Researcher: The target is a maltose O-acetyltransferase from the fungal group Agaricomycotina, possibly just one domain of it. The binder is a nanobody, and numbering runs sequentially along each chain.

Target: MAPPPFPPGPGQSADQFNNMVAGRAYNGDAYLQALLHRTAALLAEANATISTPDRQKAFAKFIDFRKGDRKGSYIMSPFMCEYGFNISIGDDCFIGPNNTWLDVAPIHIGHRTMIAANTQIYTPSHPILPEERNGLRGPEWAKPITIGDDCWIGGGVIICPGVTIGNGVTVGAGSVVTKDVEDRVVVAGNPARVIKKLPPVGESIDGNYKPVGGDYPKPHLNGVKAEGENGEARSEPTSPLVRPVQL

Starting nanobody: QVQLQESGGGLVQAGGSLRLSCAASGREFSLYAVGWFRQAPGKEREFVAAITADGGRTKYVDSVKGRFTISRDNSKNTVYLEMNSLKPEDTAVYYCGAVEAFGSAIMYEDLYDYWGQGTQVTVSS

In silico complex, binder last:
């Protein structure tokens, strides 16, 4: 359960907040608006902060970087979210500019996941029937989204409510992910479909382009640099080029 | 402005318990997360535990998980740190601080706006 940043003020009620966080249908009210306004102010400060270390501190005021080490994960500006308190980001992640994450329900990002520019993560829904949606007077609800470890989410991707993306997944740029994605696949398209399955660690795969020369660091094979992990060999990092050429 | 005063420190034998209190005066304490930090002689101040303004999110340094519990009572403008199974390594001056944050910044000492004067906890072997 994601905690609110502050309790309701005089004349405000937590009832719609409690509906929202439980995944029930809810309507906007004065308390939810106060929560949104608080985050909007924090977003404005963070997005105006130029220095990368200082910008990370500004985002940490409202986003949970789970390890608590503000040196581990980065959000590039501009960034947009609604509440902030529903966002939880693991270590060693990179979030590109122009990301919009509608965090009415929890958005959970694993470790070592890269999310490119212009990616949209949408947890909320409204009724499909227009008479139930009823303009500003109809209900909203939301389903959480999880993205696992070691993912590469391409630019311009849309992730729909309630989707779980597993570990070691590559999502091709411009894709719309409408259903859960299993570990160690490449998906692409609208709606996204599996286009390739990754082999076991240590085996090669077509489309894993490597440039000639330069500094290509050794793969993360056994508990990595950050230390503390255990035993589980991690999958090979996804190739930047698997996505663009074939789609 | 928020003023913070710690209390409840003292001398205790290893394995014992203490409860620290962080009492606030001033306005709008219910808008602040509160963190406990400690500083042993010759060491830098380190994060111990923090709790958000509504009490719903808590964070702990790994070395105290399962032994320390942070809680708050906004009607009394007070945050508590219940310390059980104390070890000599827990000996330090304990400080409470306050910050308007609800993300991971509640663990970052340098982002805290207000601080108490500290209370000594000494755990003897």
């Amino acid at each position: 359960m994601a905690p609110p940043p502050f309790p309701p003020g005089p004349g405000q009620s937590a009832d719609q907040f409690n509906n929202m966080v439980a995944g029930r249908a809810y309507n906007g009210d004065a308390y939810l608006q106060a929560l949104l306004h608080r985050t909007a102010a924090l977003l404005a400060e963070a997005n105006a902060t130029i220095s990368t270390p200082d910008r990370q501190k500004a985002f940490a005021k409202f986003i949970d970087f789970r390890k608590g080490d503000r040196k581990g994960s980065y959000i590039m500006s501009p960034f947009m979210c609604e509440y902030g308190f529903n966002i939880s980001i693991g270590d060693d992640c990179f979030i590109g500019p122009n990301n919009t994450w509608l965090d009415v329900a929890p958005i959970h990002i694993g470790h070592r996941t890269m999310i490119a520019a212009n990616t949209q993560i949408y947890t909320p829904s409204h009724p499909i029937l227009p008479e139930e949606r009823n303009g500003l007077r109809g209900p909203e609800w939301a389903k959480p989204i999880t993205i696992g470890d070691d993912c590469w989410i391409g630019g311009g991707v849309i992730i729909c409510p309630g989707v779980t993306i597993g570990n070691g997944v590559t999502v091709g740029a411009g894709s719309v992910v409408t259903k859960d994605v299993e570990d160690r696949v490449v998906v692409a398209g609208n709606p996204a479909r599996v286009i390739k399955k990754l082999p076991p660690v240590g085996e090669s795969i077509d489309g894993n382009y490597k440039p000639v020369g330069g500094d290509y660091p050794k793969p993360h094979l056994n508990g990595v640099k950050a230390e503390g992990e255990n035993g589980e060999a991690r999958s090979e990092p996804t190739s930047p080029l698997v996505r663009p050429v074939q789609l | 402005q928020v003023q913070l005063q710690e209390s409840g420190g003292g001398l205790v034998q290893a394995g014992g318990s203490l409860r620290l209190s962080c009492a606030a005066s001033g306005r709008e304490f219910s808008l602040y997360a509160v963190g406990w930090f400690r500083q042993a002689p010759g060491k830098e101040r380190e994060f111990v535990a923090a709790i958000t303004a509504d009490g719903g999110r808590t964070k702990y340094v790994d070395s105290v998980k399962g032994r320390f519990t942070i809680s708050r009572d906004n009607s009394k403008n007070t945050v508590y740190l219940e310390m059980n199974s104390l070890k000599p390594e827990d000996t330090a001056v304990y400080y409470c601080g306050a910050v308007e944050a609800f993300g991971s910044a509640i663990m970052y000492e340098d982002l805290y706006d207000y601080w108490g004067q500290g209370t000594q906890v000494t755990v003897s072997s």

Where is the site?

Modeller: It spans the target's proline-rich stretch from P3 to P7, helical residues including R38, L42, K57 and A60 to F62, and loops around I63 to F65 and F85. The nanobody's CDR1 and CDR2 meet the proline-rich stretch, while CDR3 runs along A60 to F65. All structures and binding effects here are computed, reflecting how a structure prediction model judges the interface, and none is measured.

Researcher: What does the nanobody mutant L31F/A105V do?

Modeller: It ranks far lower than the starting sequence, which remains the parent. L31 in CDR1 rests against target F6, while A105 in CDR3 nestles against target A60 and K61 and shares a backbone hydrogen bond with A60. With both enlarged, the binder cannot be placed reliably. Crowding is plausible, but at which position is unclear.

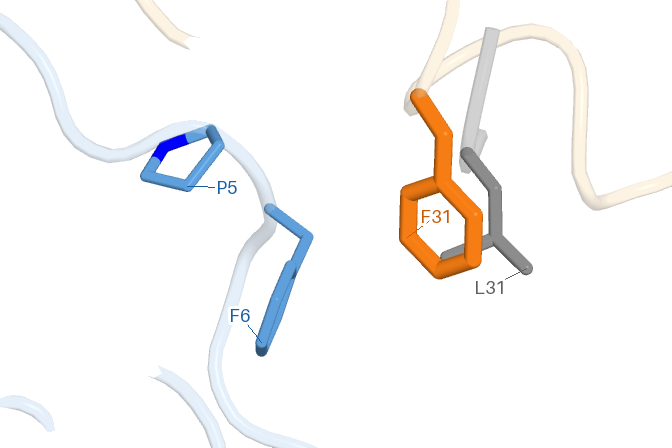
L31F beside target P5 and F6, with the old side chain gray, the new one orange and target residues blue. The close-ups each come from a single predicted structure, whose polar contacts are dashed; the description keeps to bonds found in a majority of the models.

Researcher: What about A53G in CDR2?

Modeller: That ranks higher and becomes the parent sequence. A53 only grazes target P5, whereas G53 forms a backbone hydrogen bond with it. The binder's S30 also gains contact with target P7, and its D54 with target F6. Removing the methyl group probably lets the loop settle closer.

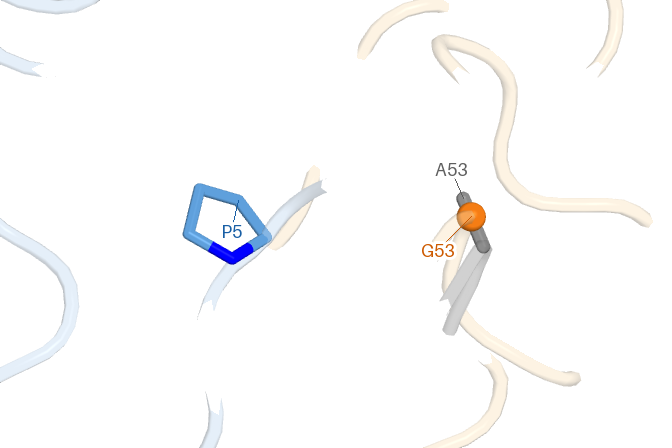
A53G with target P5.

Researcher: And A105L in CDR3?

Modeller: It is computed to be strongly unfavorable, so alanine stays. The close fit against target A60 and K61 gives way to an uncertain binding position. With the backbone hydrogen-bonded so near the helix, there seems to be too little room for leucine.

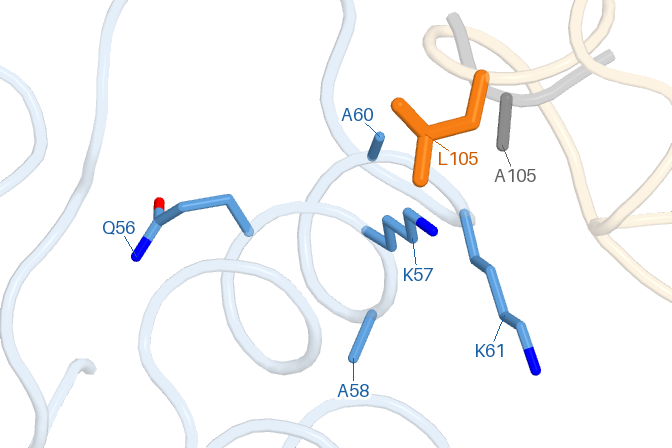
A105L laid onto the parent's pose, near target K57, A60 and K61.

Researcher: How does G103M fare?

Modeller: It ranks much lower and is dropped. G103 in CDR3 hydrogen-bonds to target K61, backbone to backbone, and the mutant finds no dependable pose. A side chain here may collide with the target or prevent a bend that glycine allows.

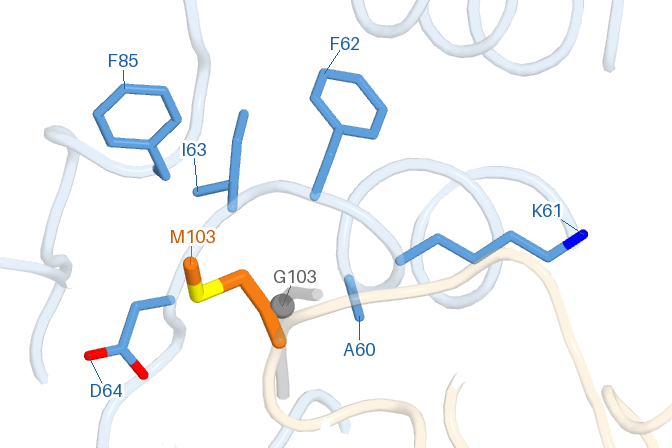
G103M amid target A60 to D64 and F85.

Researcher: What happens with D54Y/G56V in CDR2?

Modeller: The pair ranks lower, and the parent sequence stands. D54 touches target P4, F6 and P7 and has a backbone hydrogen bond to P5. Tyrosine keeps only the P4 and P7 contacts. V56 leans on target P3, which glycine merely brushes, but the binder loses backbone hydrogen bonds from G53 to target P5 and from E100 to target R38. The added bulk may displace the loop.

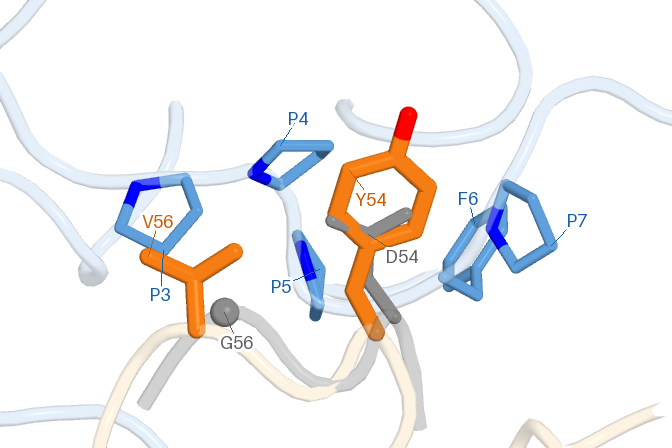
D54Y/G56V along target P3 to P7.

Researcher: And D54M/S104I?

Modeller: This mutant ranks far lower and is set aside. No clear pose replaces D54's contacts with the proline-rich stretch or S104's hydrogen bonds to the backbone of target A60, I63 and F65. Isoleucine lacks serine's hydroxyl and needs more space, a likely problem, though D54M may contribute.

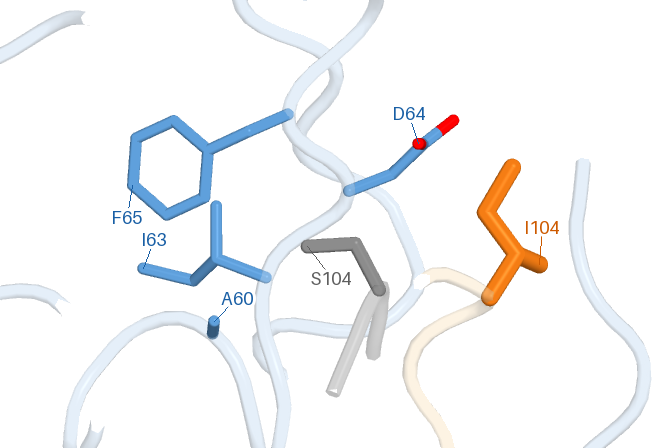
S104I with target A60, I63, D64 and F65.

Researcher: What does G103V give?

Modeller: A large drop in rank, so glycine remains. The parent's backbone bond to target K61 gives way to an unresolved interface. Valine is shorter than methionine but fares badly too, suggesting that even modest bulk is too much.

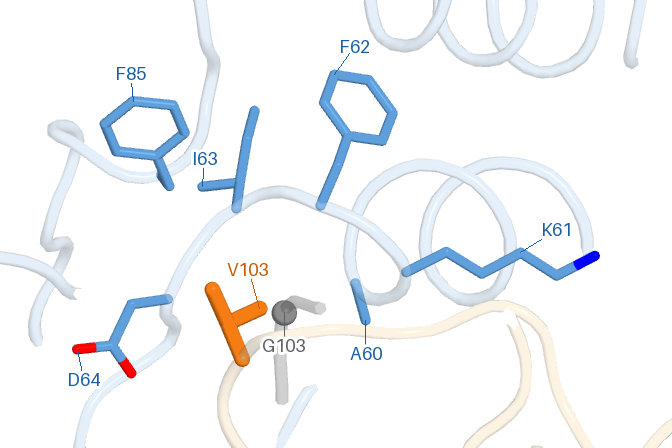
G103V amid target A60 to D64 and F85.

Researcher: How about L31Y/A105W?

Modeller: It is computed to be very unfavorable and is not kept. Aromatic rings replace the leucine against target F6 and the alanine against target A60 and K61, leaving the binder's placement uncertain. The A105L result suggests tryptophan could explain this, so the effect of L31Y is unknown.

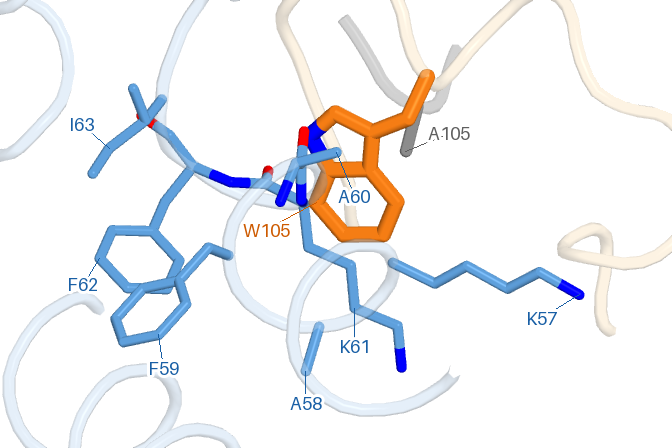
A105W laid onto the parent's pose, beside target K57 to I63.

Researcher: What does G56M do?

Modeller: It ranks far below the parent sequence and is discarded. Methionine makes fuller contact with target P3 than glycine does, but the binder's G53 loses its backbone hydrogen bond to target P5. I infer that the CDR2 turn relies on glycine for its shape, and extra contact does not compensate.

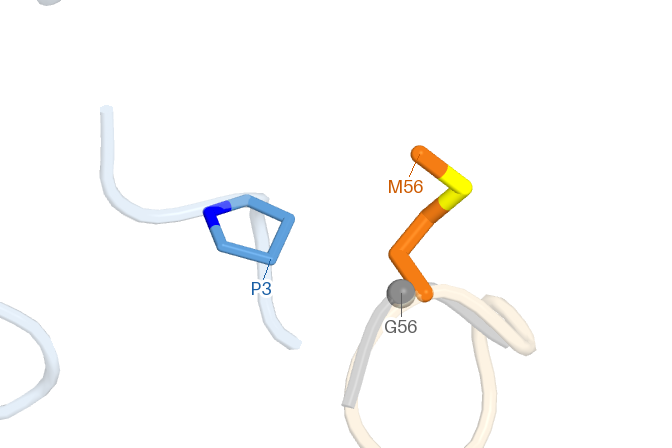
G56M with target P3.

Researcher: And S104N/Y108N in CDR3?

Modeller: That ranks much lower, leaving the parent unchanged. Y108 only skims target A60 and K67 in this parent, whereas S104 is closely bonded to the target's backbone. The mutant has no trustworthy pose. Asparagine is polar but may be too large to replace serine, although the pair does not isolate that.

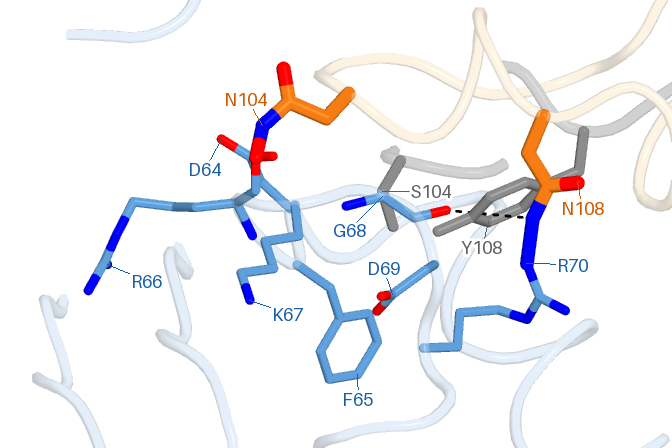
S104N/Y108N along target D64 to R70.

Researcher: What comes of S30T/G103I?

Modeller: It is computed to be heavily unfavorable and goes no further. S30 in CDR1 lies against target P7 and G103 bonds to target K61, but the mutant cannot be positioned with confidence. Losing that glycine is the likelier cause, given the single mutations there.

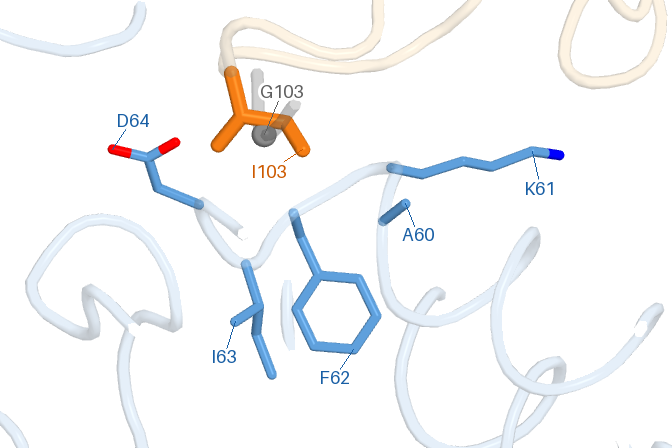
G103I beside target A60 to D64.

Researcher: How does R57N/G103L compare?

Modeller: It ranks far lower and is also dropped. R57 in CDR2 forms a salt bridge with target D64, which neutral asparagine cannot do, and leucine adds bulk where the binder meets target K61. The pose becomes uncertain. G103L could suffice for that, so the salt bridge's worth stays unknown.

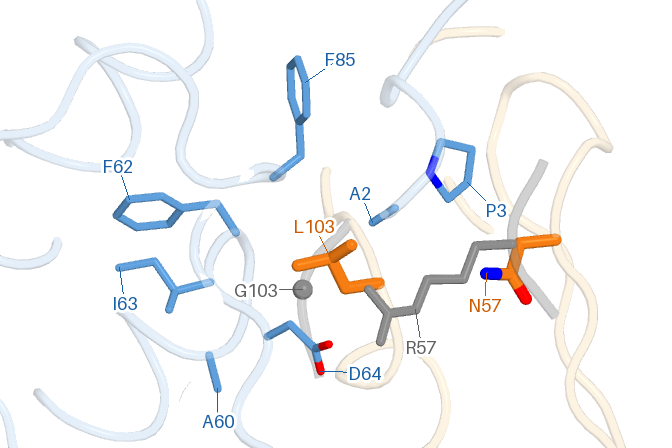
R57N/G103L with target P3, F62, I63, D64 and F85.

Researcher: What about D54S/L111I?

Modeller: This is computed to be favorable and becomes the parent sequence, alongside A53G. S54 gives up aspartate's contact with target P7, keeps those with P4, P5 and F6, and adds a hydrogen bond to the P4 backbone. In CDR3, I111 touches target K61 as well as K57, which leucine already reaches. Either change could account for the gain.

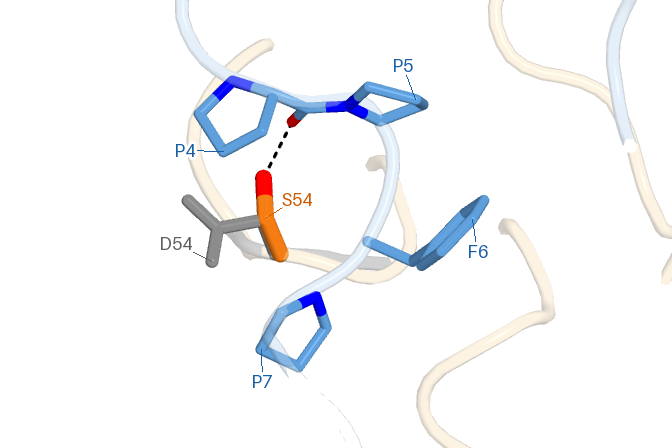
D54S with target P4 to P7.

Researcher: And S54A/A101I?

Modeller: It ranks much lower, so neither mutation carries forward. The binder adopts a different pose. A54 has only glancing contact with target P3 to P5, without serine's hydrogen bonds, and CDR3 position 101 moves from target K61 to A60. The missing hydroxyl, the larger isoleucine or both may drive the shift.

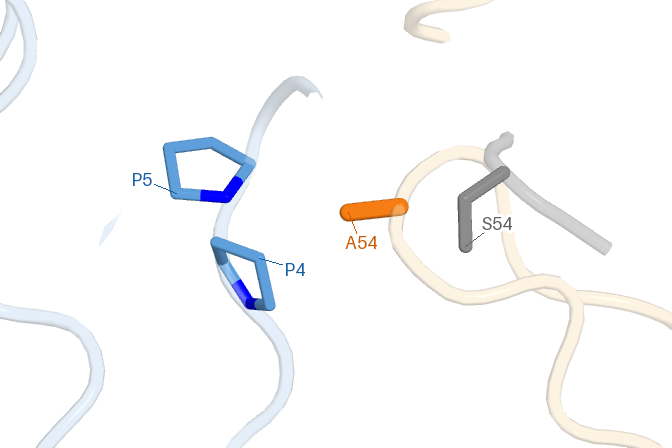
S54A with target P4 and P5, the parent binder laid onto the mutant's pose.

Researcher: What does Y108L/I111Y do?

Modeller: It falls far down the ranking and is not retained. In this parent, Y108 lies against target R70 and I111 against target K57 and K61, while the mutant has no reliable placement. Tyrosine may be too large beside those lysines, but the two effects cannot be separated.

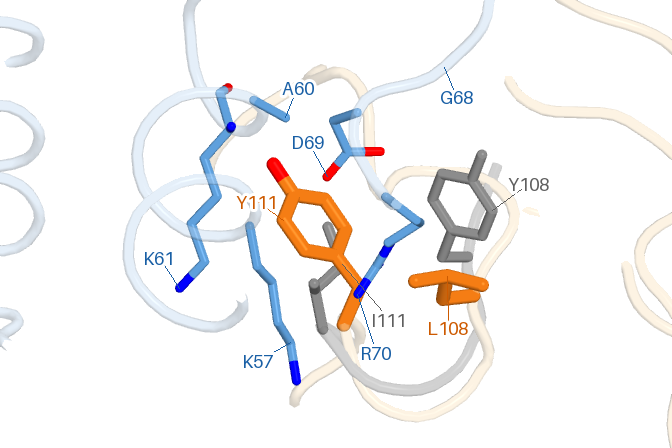
Y108L/I111Y laid onto the parent's pose, near target K57, K61 and R70.

Researcher: How does E28T/Y108I fare?

Modeller: It ranks higher, and both mutations join the parent sequence. Position 28 in CDR1 has no lasting target contact before or after. I108 gives up tyrosine's contact with target R70, and the binder's E100 loses a backbone hydrogen bond to target R38. The contacts do not explain the improvement.

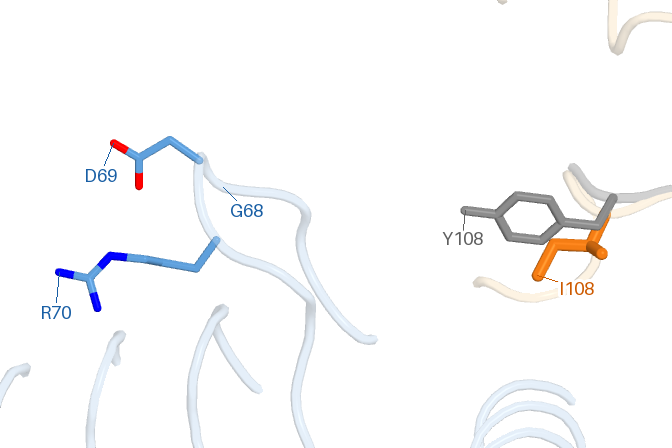
Y108I with target G68, D69 and R70.

Researcher: And G56K/I111L?

Modeller: That is computed to be strongly unfavorable, and the parent stands. K56 reaches target P3 and P4, where glycine hardly meets P3. Restoring leucine at 111 trades contact with target K61 for K57, and the binder's D110 loses its salt bridge to K57. Both may matter, though G56M already suggests that CDR2 prefers glycine here.

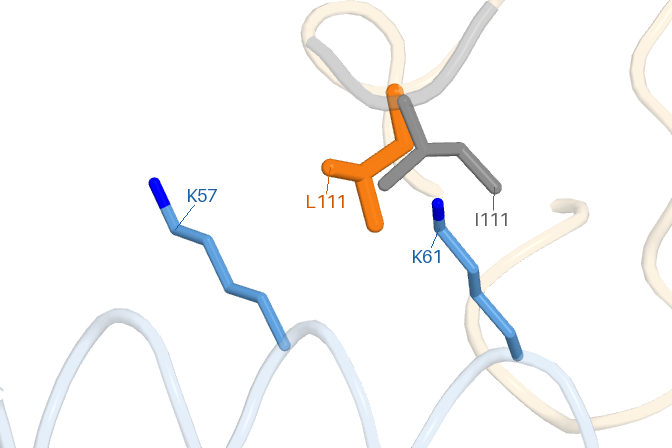
I111L with target K57 and K61.

Researcher: Which design comes out best overall?

Modeller: The one carrying E28T/A53G/D54S/Y108I/L111I. It ranks far higher than the start, with a confidently predicted interface.

Its sequence: QVQLQESGGGLVQAGGSLRLSCAASGRTFSLYAVGWFRQAPGKEREFVAAITGSGGRTKYVDSVKGRFTISRDNSKNTVYLEMNSLKPEDTAVYYCGAVEAFGSAIMIEDIYDYWGQGTQVTVSS

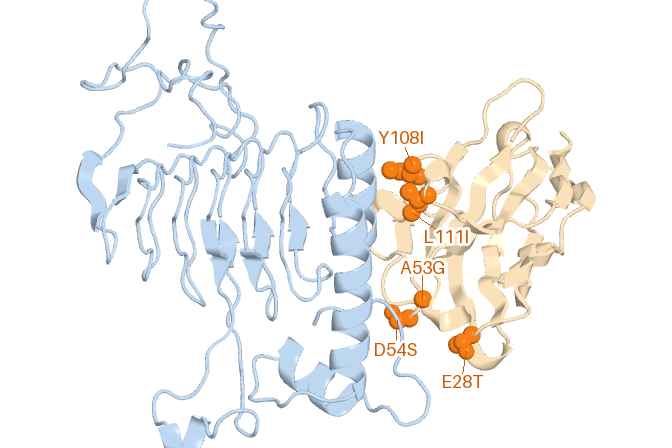
The final complex, target pale blue and binder pale orange, with side chains that differ from the start as orange spheres.

Researcher: So what does this target want from a binder?

Modeller: The predictions favor close backbone contact through small residues. CDR3 follows target A60 to F65 with glycine at 103, serine at 104 and alanine at 105. Beside them, the binder's F102 supplies a hydrophobic ring against target P5, L42, F62 and F85, though no mutant tests it. At the proline-rich stretch, the predictions favor glycine at binder positions 53 and 56, with a small polar serine at 54, while S30 and L31 meet target P7 and F6.

Around that core, the binder's acidic E100 and D110 pair with target R38 and K57, its R57 sits against target D64, and its A101 and I111 lie against target K61. The favored I111 appears together with S54, and T28 with I108, so none has proven value alone.

Above all, the predictions argue against added bulk at 56, 103 and 105, each supported by a single mutation. Larger residues at 54 and 104 also look risky, though that evidence comes only from pairs.